The starting design is a 63-residue minibinder that lays two helices against an archaeal DNA-binding transcriptional regulator of the PadR family.

Target sequence: MYDLTKFQRDILYVIAGQDEPHGLAIKDELEEYYENEIHHGRLYPNLDEVVDKGLVEKGKVDRRTNYYTITARGQRELEARREWEDQYVGELLSSTE

Starting binder sequence: SEEEDLLYDLLLLAEELAYIEEYLAEYGEYEDDEDYRIIKRYYRKRRREYRRLKKKYDKLIAQ

Modelled complex:
Amino acid sequence: MYDLTKFQRDILYVIAGQDEPHGLAIKDELEEYYENEIHHGRLYPNLDEVVDKGLVEKGKVDRRTNYYTITARGQRELEARREWEDQYVGELLSSTE
Amino acid sequence: SEEEDLLYDLLLLAEELAYIEEYLAEYGEYEDDEDYRIIKRYYRKRRREYRRLKKKYDKLIAQ
Repeated sequence: MYDLTKFQRDILYVIAGQDEPHGLAIKDELEEYYENEIHHGRLYPNLDEVVDKGLVEKGKVDRRTNYYTITARGQRELEARREWEDQYVGELLSSTE
Repeated sequence: SEEEDLLYDLLLLAEELAYIEEYLAEYGEYEDDEDYRIIKRYYRKRRREYRRLKKKYDKLIAQ
């Protein structure tokens, strides 16, 4: 099992939550979340790594543009992560203030 | 044409390499970071592909 960096994990969530996003859509969403600029030179190498790990599938829109989708394996990894998170914070986060 | 397609692919790769080079220049102060290693590995991979296509292109236009 490959370890994901914090950034790669966030990439995975954004792709899963969007409908076949292009790299620019992923970039824009992460920039909004981080409230900071993300360089193309950081984003695309990390996208490539999550594709290589079999968590994301890359397709072509055209010669310049790719789209990305979560794989069945990527979905299972996210499901496992959410279950693990709920083990620790599930009661806290479901409580009304 | 194949020639035109290869040239276009080379230009796209050159653009990508430039983006990565720009980031690595800013990032170089933290060379032991895992993220830096990921980006550097990817850069080398893309640079090898560029050289491969360049060789193919040069061979094509020499004929």

All structures here are models, and every statement about binding is a prediction drawn from them rather than a measurement.

On the binder's first helix, Asp5, Tyr8, Asp9, Leu12 and Glu15 gather around the target's loop residues Arg63 and Arg64, while Tyr19 and Tyr23 meet the target's stretch from His39 to Arg42. The second helix runs along target Arg42, Pro45 and Asn46, and offers Arg41 and Lys45 to an acidic patch made of target Asp48, Glu49 and Asp52. Each mutant is made from the best binder so far, called the parent, and compared with it.

## Mutant 1: position 42

The mutation is tyrosine 42 to serine, removing a ring that rests on target Pro45 and Asp48. Against the target, this mutant is predicted to perform better than the parent, and it is carried forward.

Ser42 still touches Pro45. Binder Ile20 and Glu22 now reach target Pro45 and His39 respectively, although binder Ile38 leaves Pro45 and Lys45 loses its salt bridge to Asp48. Removing the bulky ring may let the first helix settle closer.

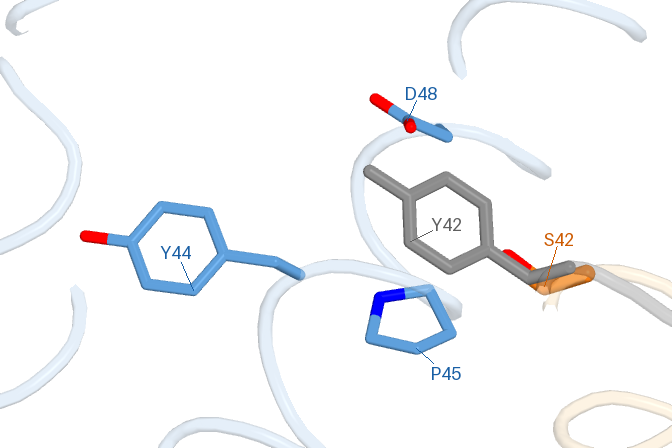
Tyrosine 42 to serine beside target Tyr44, Pro45 and Asp48, with the old side chain gray, the new one orange and target residues blue. Only one of the repeated predictions is pictured each time, with dashes for its possible hydrogen bonds; only those that persist from model to model count as bonds in the text.

## Mutant 2: positions 8, 31 and 44

This mutant combines tyrosine 8 to isoleucine, glutamate 31 to alanine and arginine 44 to asparagine. Only Tyr8 has a steady partner, target Arg63. With these mutations, the binder is expected to hold the target more firmly, and all three are kept.

Ile8 lies against the same arginine, and the other two positions remain out of contact. The contacts do not explain the gain.

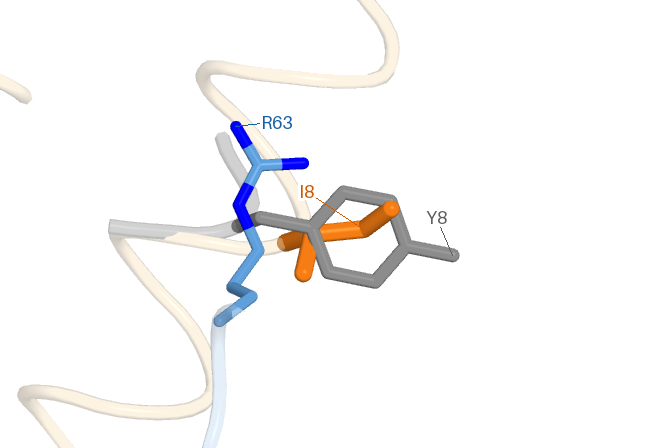
Tyrosine 8 to isoleucine, beside target Arg63.

## Mutant 3: positions 16 and 23

Glutamate 16 to aspartate shortens a side chain that hydrogen-bonds to target His40, and tyrosine 23 to phenylalanine takes the hydroxyl off a ring covering target His39, Gly41 and Arg42. In the model, the mutant seems to bind less strongly than the parent, which stays.

Phe23 keeps the ring's partners, but Asp16 has no steady contact. The shorter reach is a plausible cause, though the missing hydroxyl could also matter.

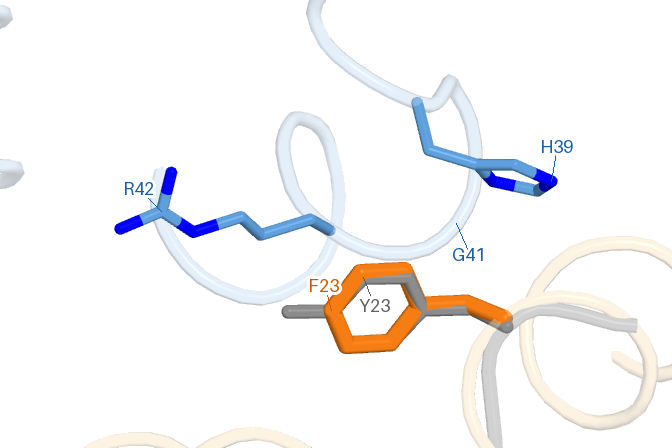
Tyrosine 23 to phenylalanine, with target His39, Gly41 and Arg42.

## Mutant 4: position 42

Serine 42 to glutamate places an acid where the parent touches target Pro45. Predicted performance is on par with the parent, so serine stays.

Glu42 lies against target Pro45 and Glu49, with its charge close to those of Asp48, Glu49 and Asp52. Added packing may offset the repulsion, and a flexible chain seems easier to fit here than the original ring.

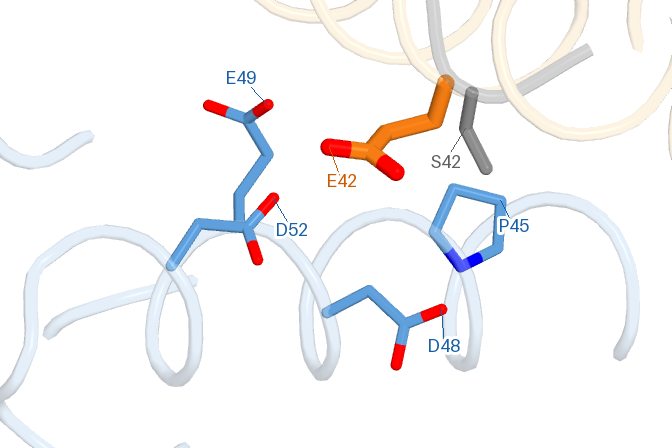
Serine 42 to glutamate, near target Pro45, Asp48, Glu49 and Asp52.

## Mutant 5: positions 12 and 19

The mutations are leucine 12 to valine and tyrosine 19 to tryptophan. Leu12 touches target Arg63 and Arg64, and Tyr19 leans on target His40. With this pair, the binder is computed to hold the target more firmly and becomes the parent.

Trp19 spans target His40 and Tyr44, while Val12 keeps only Arg64. Binder Ser42 gains a hydrogen bond to target Asp48, but Glu15 and Glu16 lose their partners and Arg46 comes near the like charge of target Lys58. The broader ring probably outweighs these costs, though its effect is not separated from the valine's.

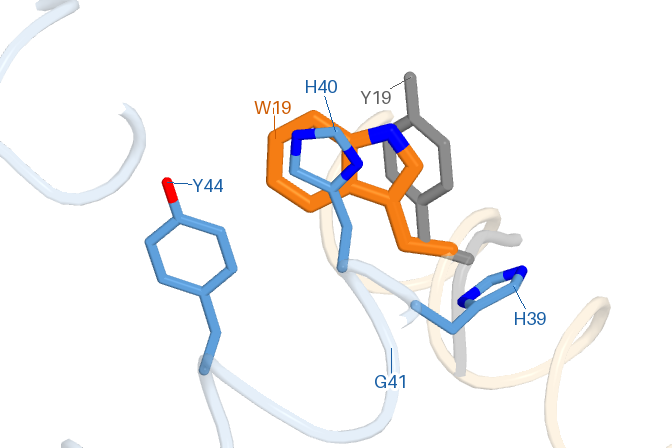
Tyrosine 19 to tryptophan, with target His39, His40, Gly41 and Tyr44.

## Mutant 6: position 45

Lysine 45 to arginine exchanges the base that pairs with target Asp52. The modelled mutant appears to bind about as strongly as the parent and is not kept.

Arg45 makes the same salt bridge, suggesting that either positive side chain serves. Binder Asp35 and Ile39 lose contact with target Arg42 at no evident net cost.

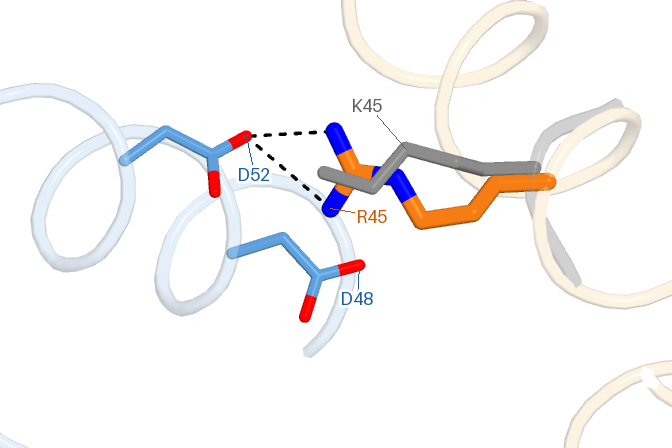
Lysine 45 to arginine, near target Asp48 and Asp52.

## Mutant 7: positions 16, 45 and 46

Here glutamate 16 to leucine joins lysine 45 to arginine and arginine 46 to lysine. In the parent, Glu16 has no steady partner, Lys45 pairs with target Asp52, and Arg46 pairs with target Asp48 close to target Lys58. The mutant is predicted to outperform the parent and replaces it.

Leu16 packs against target Tyr44. Both salt bridges persist and the close approach to Lys58 disappears, although binder Ile38 leaves target Asn46 and Ser42 loses its hydrogen bond. Since Arg45 alone makes little difference, the gain likely comes from the new hydrophobic contact, the eased repulsion, or both.

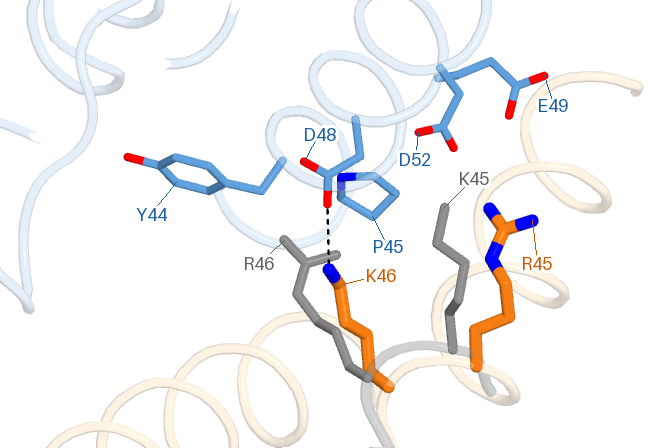
Arginine 46 to lysine and lysine 45 to arginine, with target Tyr44, Pro45, Asp48, Glu49 and Asp52.

## Mutant 8: positions 20 and 46

Isoleucine 20 to phenylalanine enlarges a residue resting on target Pro45, and lysine 46 to leucine removes the partner of target Asp48. With both, the binder is expected to hold the target far less firmly, and neither is kept.

The model cannot place this binder reliably, so its contacts are unknown. Crowding at Pro45 and the missing salt bridge are both possible causes.

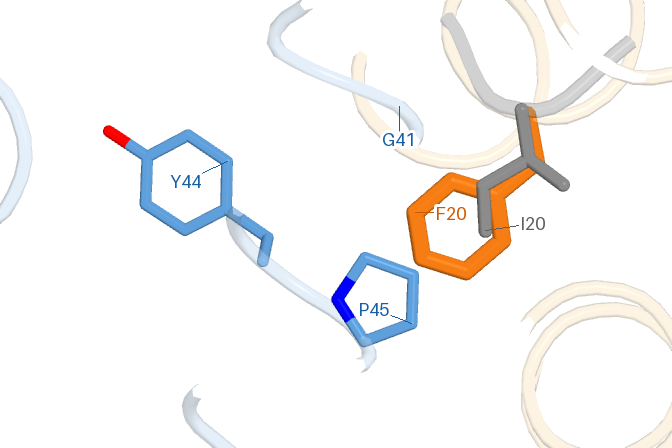
Isoleucine 20 to phenylalanine, with target Gly41, Tyr44 and Pro45.

## Mutant 9: positions 9, 16 and 23

The mutations are aspartate 9 to alanine, leucine 16 to isoleucine and tyrosine 23 to leucine. Asp9 forms a salt bridge with target Arg63, Leu16 meets target Tyr44, and Tyr23 covers target His39, Gly41 and Arg42. Predicted binding is far weaker than the parent's, so the mutant is dropped.

Leu23 retains the ring's partners, but Ala9 and Ile16 make no steady contact. Binder Glu4 picks up a salt bridge to Arg63, while Asp5 stops packing against it. The losses at positions 9 and 16 probably contribute; isoleucine, branching nearer the backbone, may not reach as leucine does.

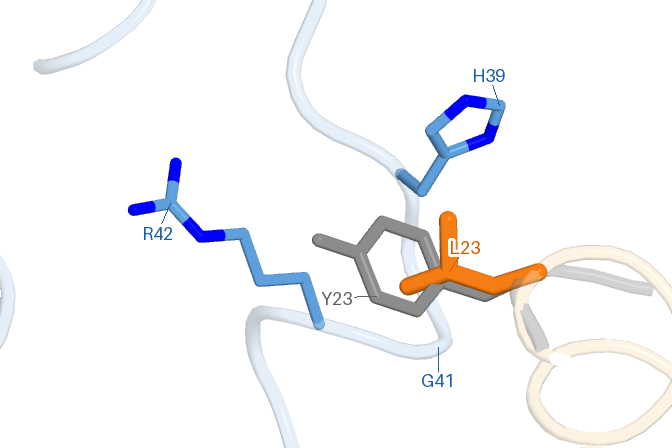
Tyrosine 23 to leucine, with target His39, Gly41 and Arg42.

## Mutant 10: positions 11 and 28

Leucine 11 to glutamate changes a residue that only grazes target Arg64, and glycine 28 to alanine changes a loop residue with no steady contact. Against the target, the mutant is computed to perform better than the parent, and both mutations carry forward.

Glu11 forms a salt bridge with Arg64, which binder Ile8 now also touches, while binder Arg41 loses its bridge to target Glu49. The new charge pair is the likeliest reason, though alanine could also help by stiffening the loop.

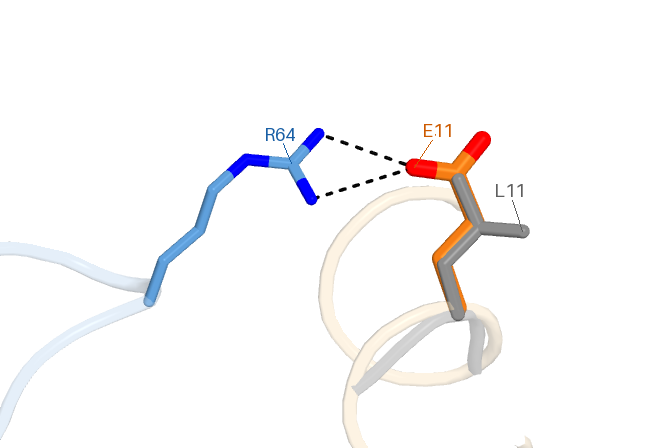
Leucine 11 to glutamate, beside target Arg64.

## Mutant 11: positions 5 and 20

This mutant pairs aspartate 5 to tyrosine with isoleucine 20 to asparagine. Asp5 holds target Arg63 through packing, a salt bridge and a backbone hydrogen bond, and Ile20 sits on target Gly41 and Pro45. With these changes, the predicted hold is much looser, and the parent stands.

Tyr5 keeps all but the salt bridge, whereas Asn20 scarcely reaches its partners. A polar amide probably suits this nonpolar spot poorly, though the tyrosine may share the blame. Renewed contacts from binder Ile38 and Arg41 do not compensate.

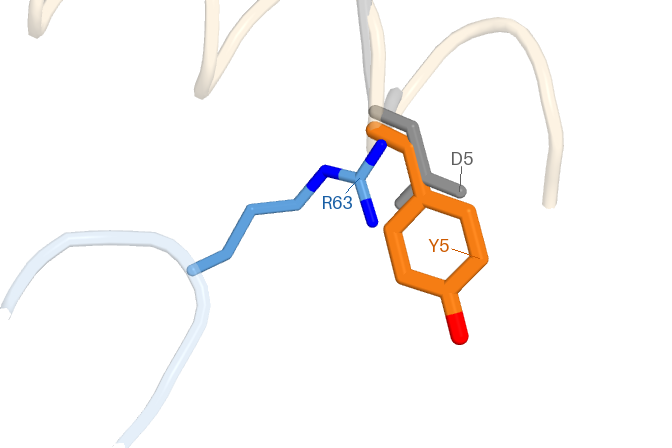
Aspartate 5 to tyrosine, beside target Arg63.

## Mutant 12: positions 8, 11 and 23

The mutations are isoleucine 8 to tryptophan, glutamate 11 to tyrosine and tyrosine 23 to glutamate. Ile8 touches target Arg63 and Arg64, Glu11 pairs with the latter, and Tyr23 covers target His39, Gly41 and Arg42. In the model, the mutant seems to bind far less strongly and is set aside.

Trp8 touches only Arg63, and Tyr11 meets Arg64 without a charge pair. Glu23 hydrogen-bonds to His39 and still touches the other two. Binder Asp9 also stops packing against Arg63, and Lys46 nears target Lys58. A poorer fit to the arginine loop and the loss of the ring at 23 may both count.

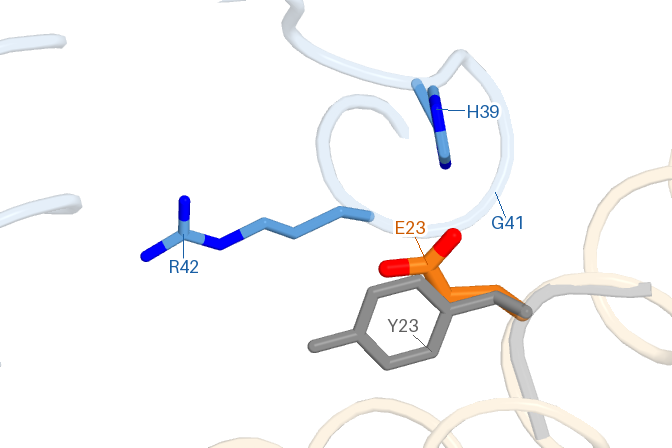
Tyrosine 23 to glutamate, with target His39, Gly41 and Arg42.

## Mutant 13: positions 5 and 37

Aspartate 5 to alanine removes an acid paired with target Arg63, and arginine 37 to lysine alters a residue with no steady partner. The mutant is predicted to perform on par with the parent, which is retained.

Ala5 preserves the packing and the backbone hydrogen bond. This salt bridge therefore looks dispensable, perhaps because binder Asp9 also pairs with Arg63.

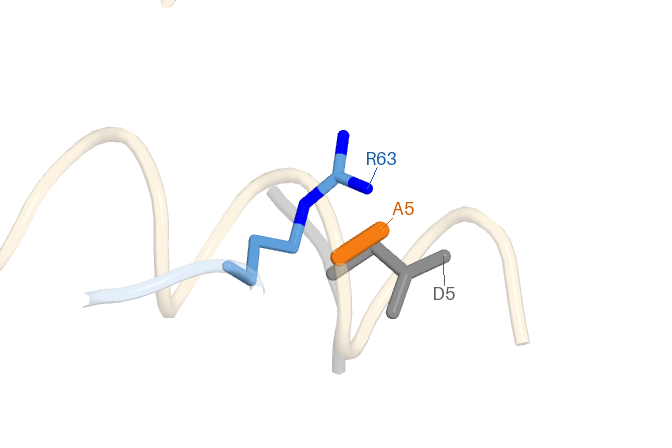
Aspartate 5 to alanine, beside target Arg63.

## Mutant 14: position 34

Glutamate 34 to aspartate trims one methylene from a side chain lying against target Thr5. With it, the binder is expected to hold the target less firmly, so glutamate stays.

Asp34 only brushes Thr5. Because the charge is unchanged, reach is the likely issue, and contacts gained by binder Glu22, Ile38 and Arg41 do not make up the difference.

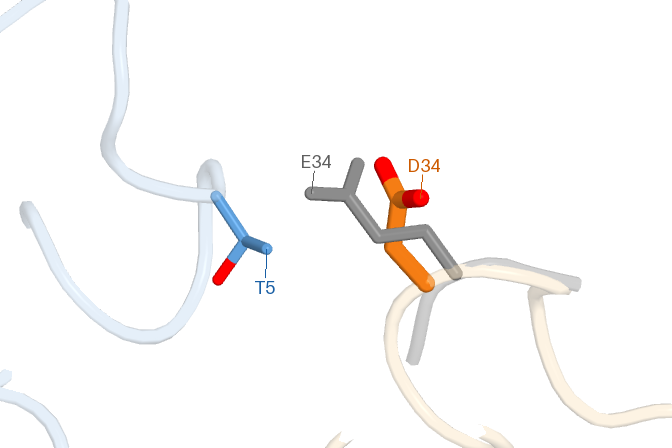
Glutamate 34 to aspartate, beside target Thr5.

## Mutant 15: positions 19, 26 and 46

This mutant carries tryptophan 19 to tyrosine, glutamate 26 to aspartate and lysine 46 to leucine. Trp19 spans target His40 and Tyr44, Glu26 grazes target His39, and Lys46 pairs with target Asp48. Computed binding is weaker than the parent's, and none is kept.

Tyr19 touches His39 and His40 but misses Tyr44, and Asp26 and Leu46 have no steady partners. Losing both the ring's contact with Tyr44 and the Asp48 bridge plausibly explains the decline, even though binder Arg41 regains target Glu49.

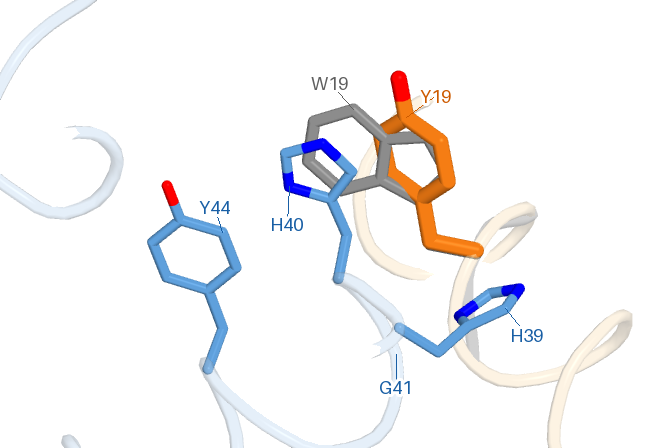
Tryptophan 19 to tyrosine, with target His39, His40, Gly41 and Tyr44.

## Mutant 16: positions 16 and 19

Leucine 16 to arginine and tryptophan 19 to phenylalanine change both residues that rest on target Tyr44; Trp19 also meets target His40. The mutant is predicted to perform far worse than the parent and is dropped.

Arg16 still lies against Tyr44, but Phe19 reaches only His40. A smaller ring and a charged neighbour probably cover this aromatic patch poorly. The bridge from binder Arg41 to target Glu49 again returns without rescuing the design.

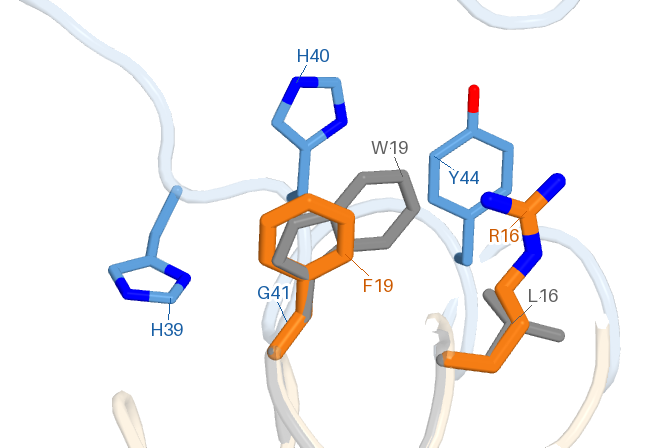
Tryptophan 19 to phenylalanine and leucine 16 to arginine, with target His39, His40, Gly41 and Tyr44.

## Mutant 17: positions 5, 34 and 39

The mutations are aspartate 5 to serine, glutamate 34 to leucine and isoleucine 39 to phenylalanine. Asp5 engages target Arg63, Glu34 touches target Thr5, and Ile39 sits on target Arg42 and Pro45. With all three, the binder is expected to hold the target far less firmly, and the parent remains.

No reliable arrangement of the complex emerges, so contacts offer no explanation. Since position 5 tolerates alanine, suspicion falls more on the bulk of Phe39 or the loss of Glu34.

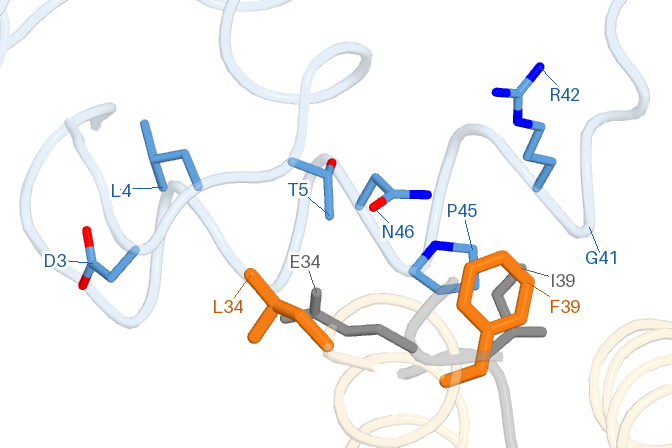
Isoleucine 39 to phenylalanine and glutamate 34 to leucine, with target residues including Thr5, Arg42, Pro45 and Asn46.

## The resulting design

The best design is mutant 10, which accumulates the mutations of mutants 1, 2, 5, 7 and 10. It is predicted to bind far better than the starting design, and its interface is modelled with confidence.

Final binder sequence: SEEEDLLIDLEVLAELLAWIEEYLAEYAEYADDEDYRIIKRSYNRKRREYRRLKKKYDKLIAQ

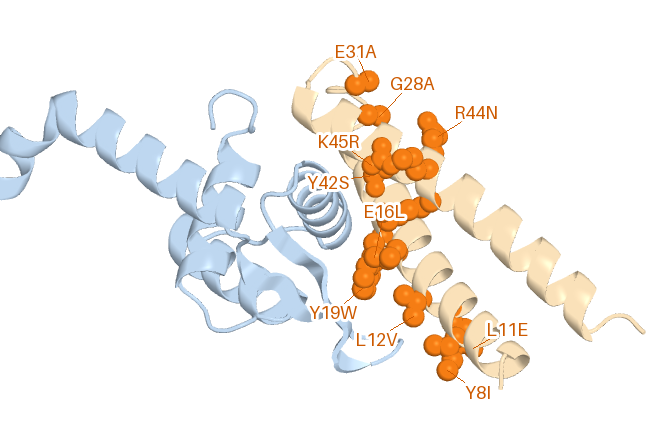
The whole final complex, with the target pale blue, the binder pale orange and side chains that differ from the start as orange spheres.

## What the target wants

The predictions favor a hydrophobic centre over the target's stretch from His39 to Pro45. Binder Leu16 and Trp19 cover target Tyr44, with the tryptophan also on His40. Binder Ile20 and Ile39 meet target Pro45, and Tyr23 lies over target His39, Gly41 and Arg42. At binder position 42, serine does better than tyrosine, and glutamate is tolerated.

Around this centre, they favor complementary charges: binder Asp9 and Glu11 for target Arg63 and Arg64, supported by the aliphatic Ile8 and Val12, and binder Lys46 for target Asp48. Binder position 34 prefers glutamate's reach to aspartate's, whereas position 5 appears not to need its charge.

The predictions disfavor designs with a smaller ring at binder position 19, a polar or aromatic residue at 20, leucine at 46, or replacements for Asp9, Glu11, Leu16, Tyr23 or Ile39. These changes appear only in combinations, so each individual warning is an inference.